A lone tyrosine, the only aromatic residue at the site, lies among the helices and loops that a nanobody is modelled to grip on general odorant-binding protein 19a-like from Acalyptratae flies. All structures and outcomes here are computed rather than measured, and every verdict on binding rests on a predicted score for the interface.

Target sequence: DLYTFIFSFPEVADGIKLGNIPDTKDVKCYINCVLEMMQTMKKGKFLLESSLKQIDLLMPDDYKDDYRAGLQTCKDAVNGIKNNCDAAYALLICIRGEIKRFIFP

Starting nanobody: EVQLQASGGGLVQAGGSLRLSCAASRSLSEFRWSGWYRQAPGKQRELVASITSRRATYYPDSVKGRFAISRDNAENTVYLQMNSLKPEDTAVYYCNTANKDGESFWGQGTQVTVSS

Predicted complex (target, then binder):
């Protein structure tokens, strides 16, 4: 699914990196696949501690505070969402809305 | 201590509209996240709308295009406008907020019943 989406819709995948996130099932499931590969999501659950550790290890210093605050704010964005792709989408929409210097992945 | 008062529920015929209100006892500027959830008998509580302090919104497909969440900092109130209501929307609706530290607060539920 991830492989198929990237090769079939490269312009859409590139737009998502910059915050242009279409509200379609294919995009939502692409997001879920990426977030699971990053160990940010697993089966609809947001892995907050893993995500915070990755921010500390991988993000430039001037991005870290913005991302940490945004992830903490969005920790409940997935609660009450049954479908894994929908949960991943909801988390990313929250992060995009709360983080000034949004990038994905 | 944060108190959230949800109101605006009631009985409505299918196709009708309701507006739910969630009034906060503290300034909305203290909250970065707000959401409306619903729970029908025998079902899990599900998110139906959320809005961030920067007004980014999310809706599941089941309500997208029919529900609209908004926040009014002057009234310290988060609203859920529900249009084109269906019997499947019948549930107790709960509002929820989270502050900048991630602490979460819940209102009491308000019943929405949509008759066919």
């Amino acid at each position: 699914d991830l492989y198929t989406f990237i090769f079939s819709f490269p312009e859409v995948a590139d737009g998502i990196k910059l915050g242009n996130i279409p509200d379609t099932k294919d995009v939502k499931c692409y997001i879920n696949c990426v977030l699971e590969m990053m160990q940010t999501m697993k089966k609809g659950k947001f892995l907050l501690e893993s995500s915070l550790k990755q921010i500390d290890l991988l993000m430039p210093d001037d991005y870290k505070d913005d991302y940490r605050a945004g992830l903490q704010t969005c920790k409940d964005a997935v609660n009450g969402i049954k479908n894994n792709c929908d949960a991943a989408y909801a988390l990313l929409i929250c992060i995009r809305g709360e983080i000034k210097r949004f990038i994905f992945p | 201590e944060v108190q959230l008062q949800a109101s605006g529920g009631g009985l409505v015929q299918a196709g009708g509209s309701l507006r739910l209100s969630c009034a906060a006892s503290r300034s909305l500027s203290e909250f970065r996240w707000s959401g409306w959830y619903r729970q029908a008998p025998g079902k899990q509580r599900e998110l139906v709308a959320s809005i961030t302090s920067r007004r980014a919104t999310y809706y599941p497909d089941s309500v997208k295009g029919r529900f609209a969440i908004s926040r009014d900092n002057a009234e310290n109130t988060v609203y859920l406008q529900m249009n084109s209501l269906k019997p499947e929307d019948t549930a107790v609706y709960y509002c929820n907020t989270a502050n900048k530290d991630g602490e979460s607060f819940w209102g009491q539920g308000t019943q929405v019943t949509v008759s066919s």

Numbering is sequential along each chain and follows no antibody scheme. At the start, that tyrosine, target Tyr89, joins Ile81 and Ala90 in a patch covered by binder Tyr58. The binder's three loops, CDR1, CDR2 and CDR3, all touch the target, as does its framework. Each design makes two replacements in the incumbent, the best binder so far.

## Design 1

Binder Arg32 in CDR1 rests on target Thr73, and Arg54 in CDR2 on target Gly97. What do Arg32→Lys and Arg54→Gln do?

Result: The pair is predicted to weaken binding. No reliable pose emerges, so the contacts cannot explain why, though either arginine's broad, charged tip may be missed.

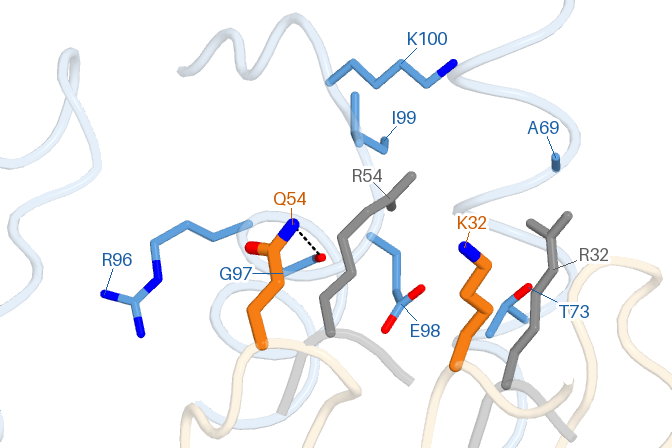
Arg32→Lys and Arg54→Gln near target Thr73 and Gly97, with old side chains gray, new ones orange and target residues blue. In every panel, a dashed line is a polar contact in that particular model; only those that persist from model to model count as bonds in the text.

## Design 2

Binder Trp33 lies against target Ala77 and Cys94, and binder Thr52 against target Cys94 and Glu98. How do Trp33→Phe and Thr52→Glu fare?

Result: They are expected to reduce affinity sharply, and the binder's placement becomes uncertain. The smaller ring may cover too little surface, or the new glutamate may repel target Glu98.

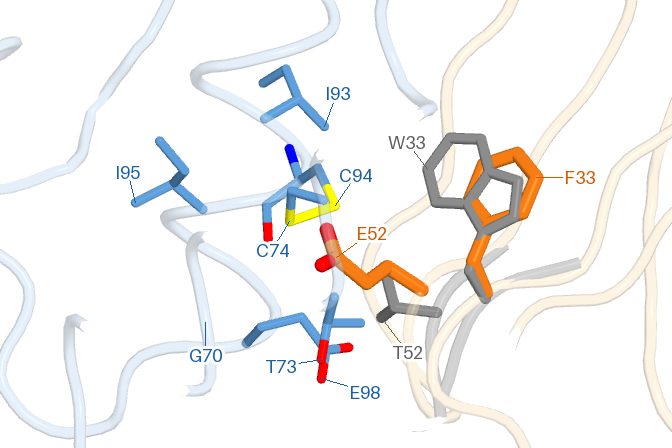
Trp33→Phe and Thr52→Glu, laid onto the earlier pose near target Cys94 and Glu98.

## Design 3

Neither Arg55 in CDR2 nor Asp101 in CDR3 touches the target consistently. What follows from Arg55→Gly and Asp101→Tyr?

Result: This design is far superior by the score and becomes the incumbent, carrying both replacements forward. Gly55 makes no lasting contact and Tyr101 only grazes target Gln72, so contacts do not explain the gain. Altered loop shape or charge might.

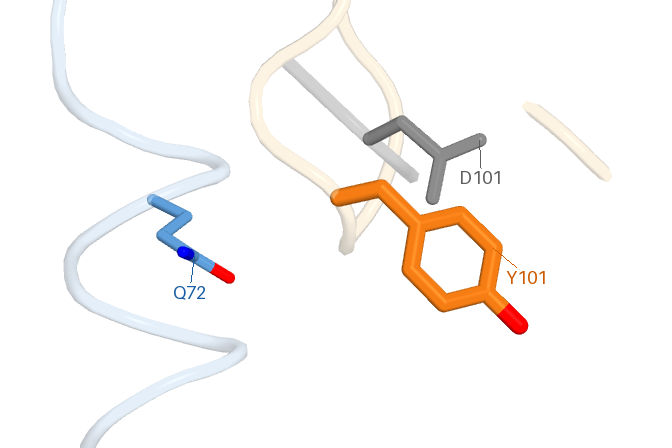
Asp101→Tyr beside target Gln72.

## Design 4

In the incumbent, Arg54 still meets target Gly97, and Ser104 in CDR3 hydrogen-bonds to target Asp76. What happens with Arg54→Ser and Ser104→Asp?

Result: Binding is predicted to weaken greatly, with no dependable pose. An aspartate beside target Asp76 could turn a hydrogen bond into repulsion, and serine lacks arginine's reach.

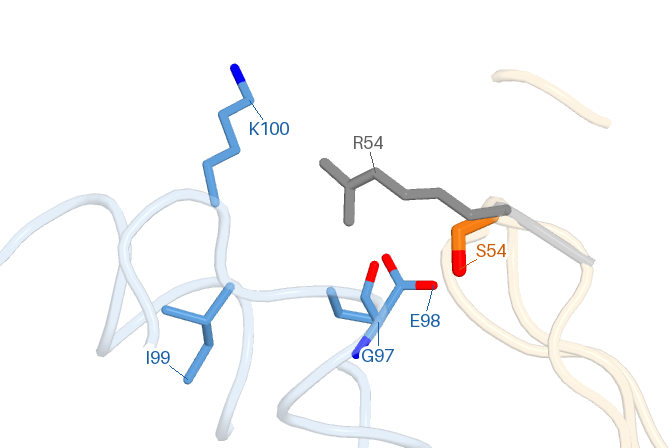
Arg54→Ser, laid onto the earlier pose near target Gly97 and Glu98.

## Design 5

Binder Thr52 sits on target Cys94 and Glu98, while binder Tyr58 covers target Ile81, Tyr89 and Ala90. How do Thr52→Leu and Tyr58→Trp compare?

Result: The design is far inferior by the score, and its pose is unresolved. Both side chains grow, so crowding is plausible, but neither can be blamed alone.

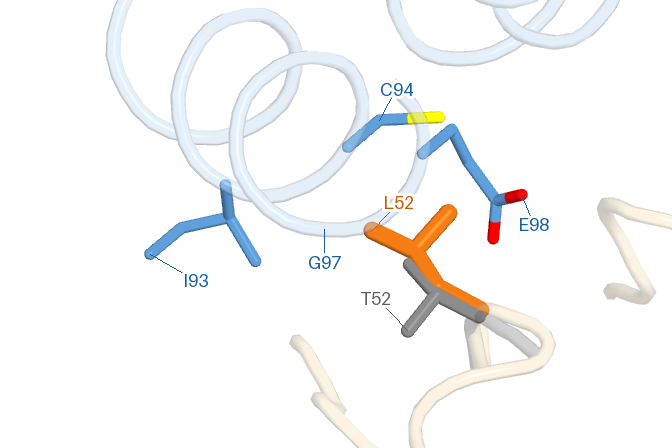
Thr52→Leu, overlaid on the earlier pose near target Cys94 and Glu98.

## Design 6

Binder Arg32 now contacts target Thr73 and Glu98, and binder Tyr58 covers the target's Tyr89 patch. What comes of Arg32→Lys with Tyr58→Arg?

Result: Affinity is expected to fall steeply. No trustworthy pose is found, but a charged arginine probably suits this largely nonpolar patch less than an aromatic ring does.

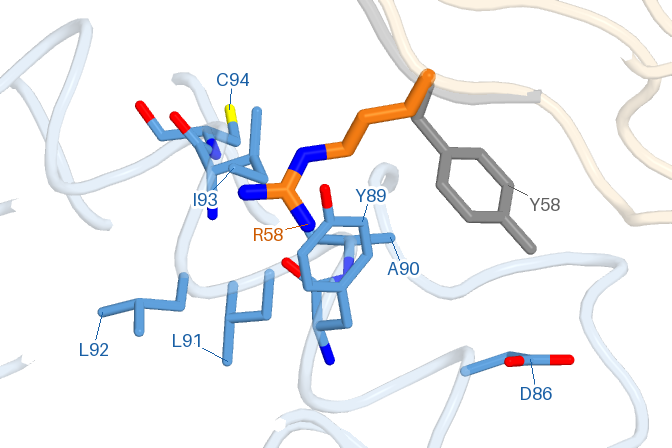
Tyr58→Arg, overlaid on the earlier pose near target Tyr89 and Ala90.

## Design 7

Binder Trp33 presses on target Asp76, Ala77 and Cys94, while binder Lys100 brushes target Ala69, Gln72 and Thr73. What do Trp33→Tyr and Lys100→Tyr bring?

Result: They are predicted to weaken binding markedly, leaving the new contacts uncertain. As in design 2, a single ring may not substitute for tryptophan, though the lost lysine could also matter.

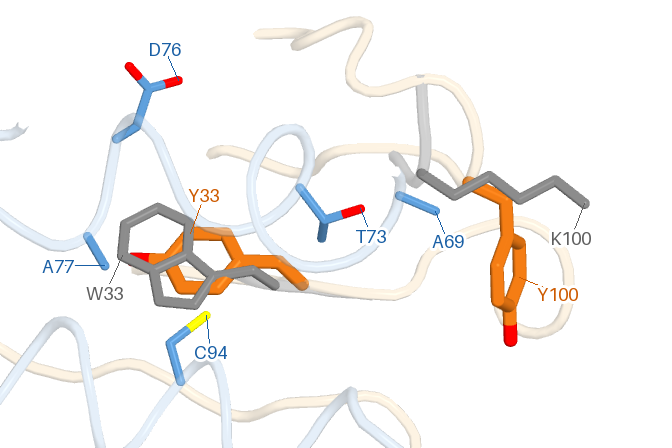
Trp33→Tyr and Lys100→Tyr with target Ala69, Ala77 and Cys94.

## Design 8

With binder Arg54 on target Gly97 and binder Tyr58 on the target's Tyr89 patch, what is the effect of Arg54→Trp and Tyr58→Phe?

Result: A large reduction in affinity is expected. Trp54 stays on Gly97, while Phe58 keeps target Ile81 and Tyr89 but trades Ala90 for Asp86. Binder Lys100 gains a backbone hydrogen bond to target Thr73, yet bonds from the binder's Ser53 backbone to target Glu98 and from Ser104 to target Asp76 disappear. The binder may be seated less well overall.

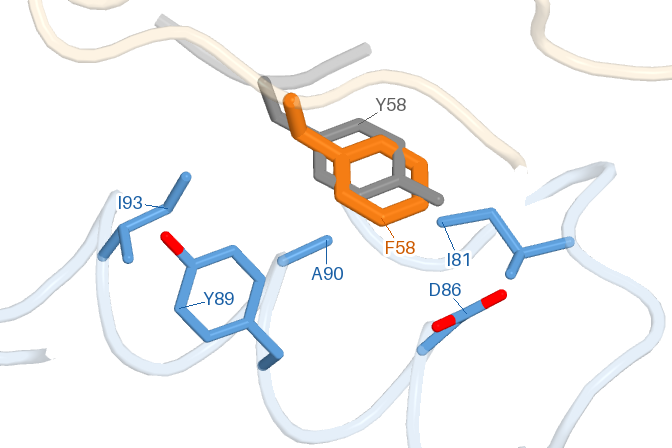
Tyr58→Phe among target Ile81, Asp86, Tyr89 and Ala90.

## Design 9

Binder Tyr58 lies on the target's Tyr89 patch, and binder Ser104 bonds to target Asp76. Where do Tyr58→Trp and Ser104→Asn lead?

Result: By the score, the design is far inferior, and it has no settled pose. Asparagine may be too long to reproduce serine's bond, although the tryptophan's share cannot be separated.

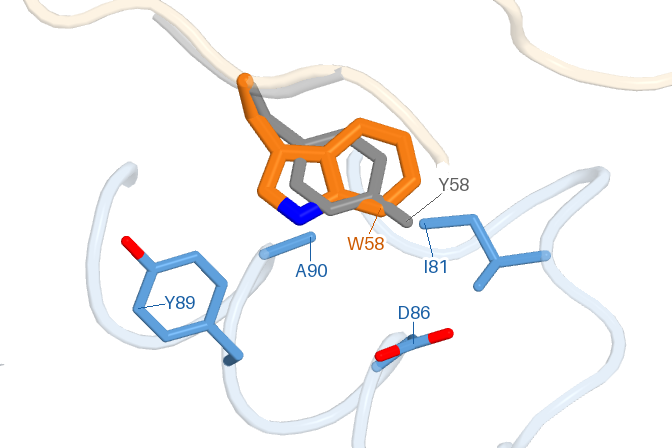
Tyr58→Trp, laid onto the earlier pose near target Ile81 and Tyr89.

## Design 10

Binder Thr57 skims target Ile93, and binder Ala98 skims target Thr73. How do Thr57→Leu and Ala98→Leu perform?

Result: Much weaker binding is predicted, and the binder cannot be placed reliably. A light contact need not mean spare room, and either leucine may be too bulky.

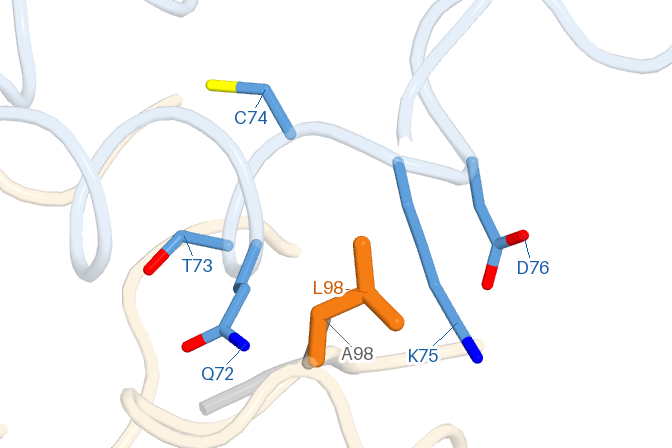
Ala98→Leu, overlaid on the earlier pose near target Thr73 and Asp76.

## Design 11

Binder Arg54 touches target Gly97, and binder Ser104 bonds to target Asp76. What about Arg54→Glu with Ser104→Ala?

Result: The pair is expected to reduce affinity greatly, and no clear pose emerges. Likely causes are a negative charge near target Glu98 and the loss of serine's hydroxyl.

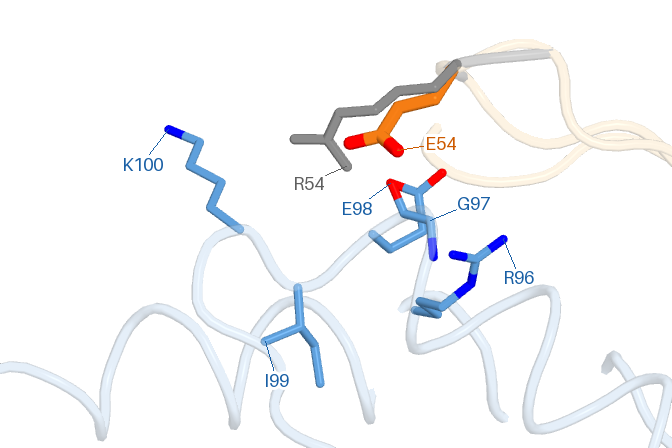
Arg54→Glu, laid onto the earlier pose near target Gly97 and Glu98.

## Design 12

Phe31 in CDR1 has no consistent target contact, while binder Tyr58 covers target Ile81, Tyr89 and Ala90. What do Phe31→Leu and Tyr58→Trp do?

Result: They are predicted to strengthen binding, and both enter the incumbent. Leu31 makes no lasting contact, and Trp58 covers the same patch, perhaps more fully. Binder Lys100 settles onto target Ala69, while Arg54 leaves target Gly97. The losses in designs 5 and 9 may therefore stem from the tryptophan's partner replacements, unless Leu31 supplies the benefit here.

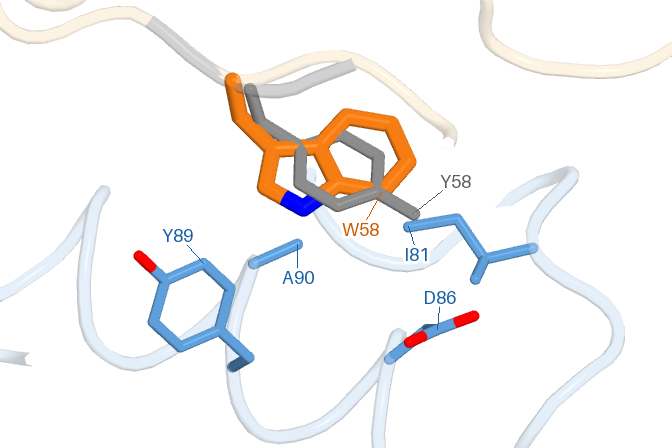
Tyr58→Trp among target Ile81, Tyr89 and Ala90.

## Design 13

Binder Trp58 now occupies the target's Tyr89 patch, and binder Ala98 grazes target Thr73. How do Trp58→Tyr and Ala98→Gln fare?

Result: The design is far inferior by the score. Tyr58 keeps the patch, and Gln98 rests on Thr73 and hydrogen-bonds to target Asp76. However, binder Ser104 loses its bond to Asp76, and binder Lys100 leaves target Ala69. Binder Arg54 swaps a bond to the backbone of target Arg96 for contact with the target's own Lys100. Glutamine may displace a better CDR3 arrangement, and the smaller ring may add to the cost.

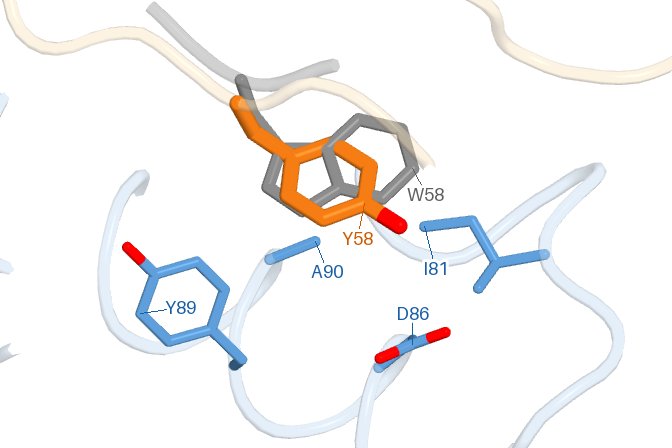
Trp58→Tyr among target Ile81, Tyr89 and Ala90.

## Design 14

Binder Lys100 rests on target Ala69, and binder Ser104 hydrogen-bonds to target Lys75 and Asp76. What follows from Lys100→Leu and Ser104→Gly?

Result: Reduced affinity is expected. Leu100 keeps the Ala69 contact, but Gly104 merely brushes Lys75, and binder Gly102 loses its backbone bond to that lysine. A new bond from binder Arg54 to the backbone of target Gly97 apparently cannot offset these polar losses.

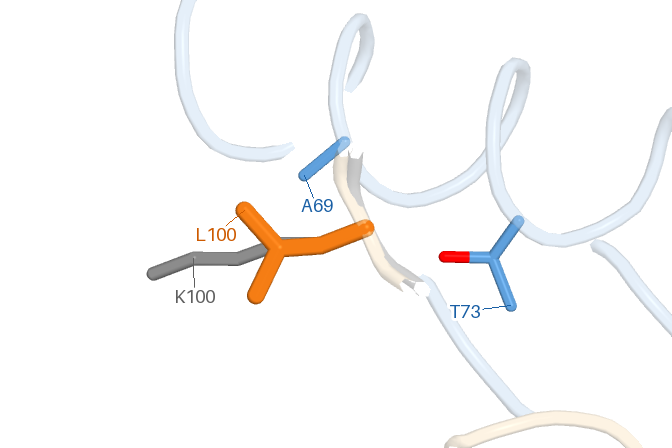
Lys100→Leu near target Ala69 and Thr73.

## Design 15

Binder Arg32 lies against target Thr73 and Glu98, and binder Lys100 against target Ala69. What happens with Arg32→Ile and Lys100→Arg?

Result: They are predicted to weaken binding severely, and the pose is uncertain. Isoleucine lacks the length and positive charge that probably suit Glu98, though the new arginine may also fit poorly.

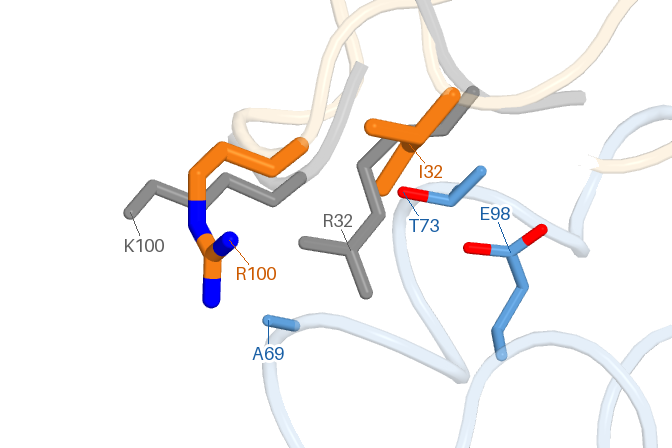
Arg32→Ile and Lys100→Arg with target Ala69, Thr73 and Glu98.

## Design 16

The backbone of binder Gly102 bonds to target Lys75, and binder Ser104 to target Lys75 and Asp76. How do Gly102→Leu and Ser104→Gly compare?

Result: This design is far inferior by the score and lacks a reliable pose. The drop exceeds that of design 14, which shares Gly104, suggesting that CDR3 needs glycine's backbone freedom at position 102.

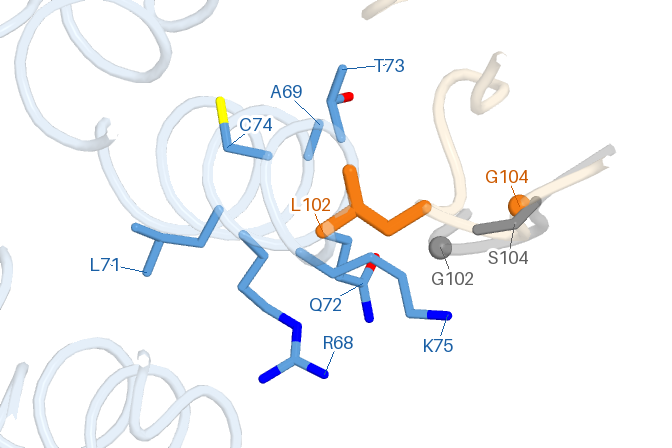
Gly102→Leu and Ser104→Gly, overlaid on the earlier pose near target Gln72 and Lys75.

## Design 17

Binder Thr52 nestles against target Cys94, Gly97 and Glu98, while binder Asn96 has no regular target contact. What comes of Thr52→Lys and Asn96→Arg?

Result: Affinity is expected to drop sharply, with no dependable placement. Lysine may overfill threonine's niche, or arginine may disturb the base of CDR3.

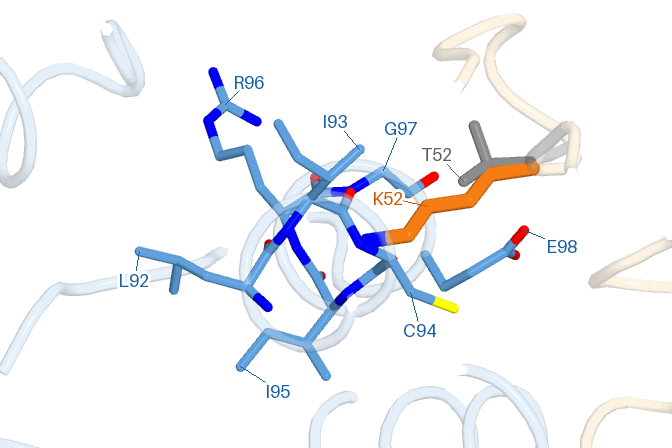
Thr52→Lys, laid onto the earlier pose near target Cys94, Gly97 and Glu98.

## Design 18

Binder Thr52 occupies that same niche, and binder Arg54 hydrogen-bonds to the backbone of target Arg96. What is the effect of Thr52→Val and Arg54→Leu?

Result: The pair is predicted to weaken binding. Val52, similar in shape to threonine, keeps the same neighbours, while Leu54 rests on target Gly97 without arginine's bond. That lost bond or threonine's missing hydroxyl could be responsible.

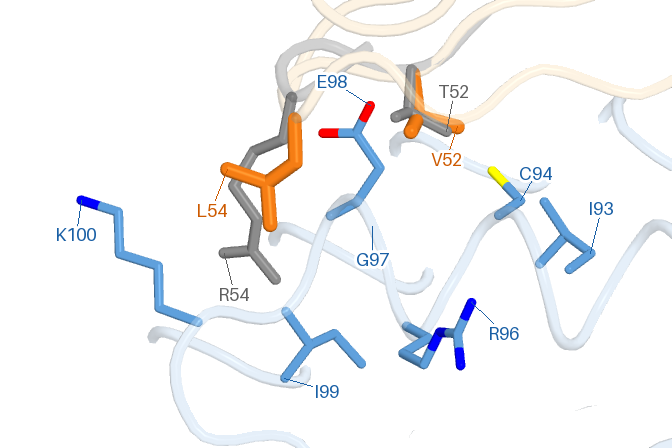
Thr52→Val and Arg54→Leu near target Cys94, Arg96, Gly97 and Glu98.

## What the predictions favor

Design 12 is the best overall and far superior to the start by the score. It carries Phe31→Leu, Arg55→Gly, Tyr58→Trp and Asp101→Tyr.

Final nanobody: EVQLQASGGGLVQAGGSLRLSCAASRSLSELRWSGWYRQAPGKQRELVASITSRGATWYPDSVKGRFAISRDNAENTVYLQMNSLKPEDTAVYYCNTANKYGESFWGQGTQVTVSS

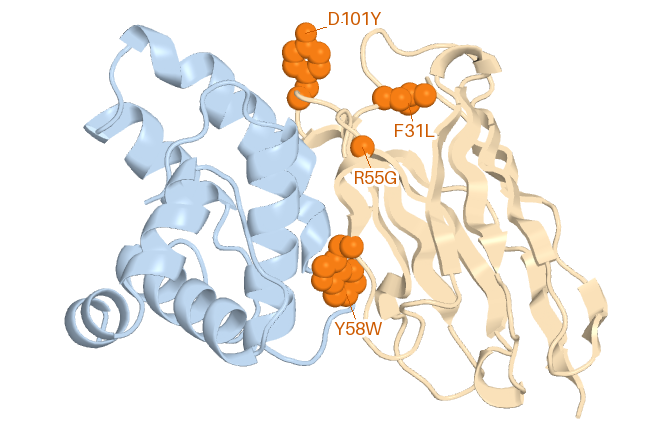
The final complex, with the target pale blue, the binder pale orange and side chains that differ from the start as orange spheres.

Because replacements always come in pairs, preferences at single positions are inferences. The predictions favor large aromatics on the nonpolar patches: binder Trp58 on target Ile81, Tyr89 and Ala90, and binder Trp33 on target Ala77 and Cys94. Around target Glu98 they favor the binder's compact Thr52, hydrogen-bonding Ser53 and long, positive Arg32, with Arg54 reaching the backbone of target Arg96.

In CDR3 they favor small residues: Ala98, along with Gly102 and Ser104 for their bonds to the target's Lys75 and Asp76 stretch. The untested framework contributes too, with Tyr37 bonding to the backbone of target Asp76, Leu47 meeting target Gly80 and Ile81, and Lys64 forming a salt bridge with target Asp23.

Binder positions 31, 55 and 101, which scarcely touch the target, appear open to change. The predictions disfavor acidic side chains near target Asp76 or Glu98 and, on the binder, a smaller ring at 33, a positive charge at 58 and added bulk at 52, 98, 102 or 104.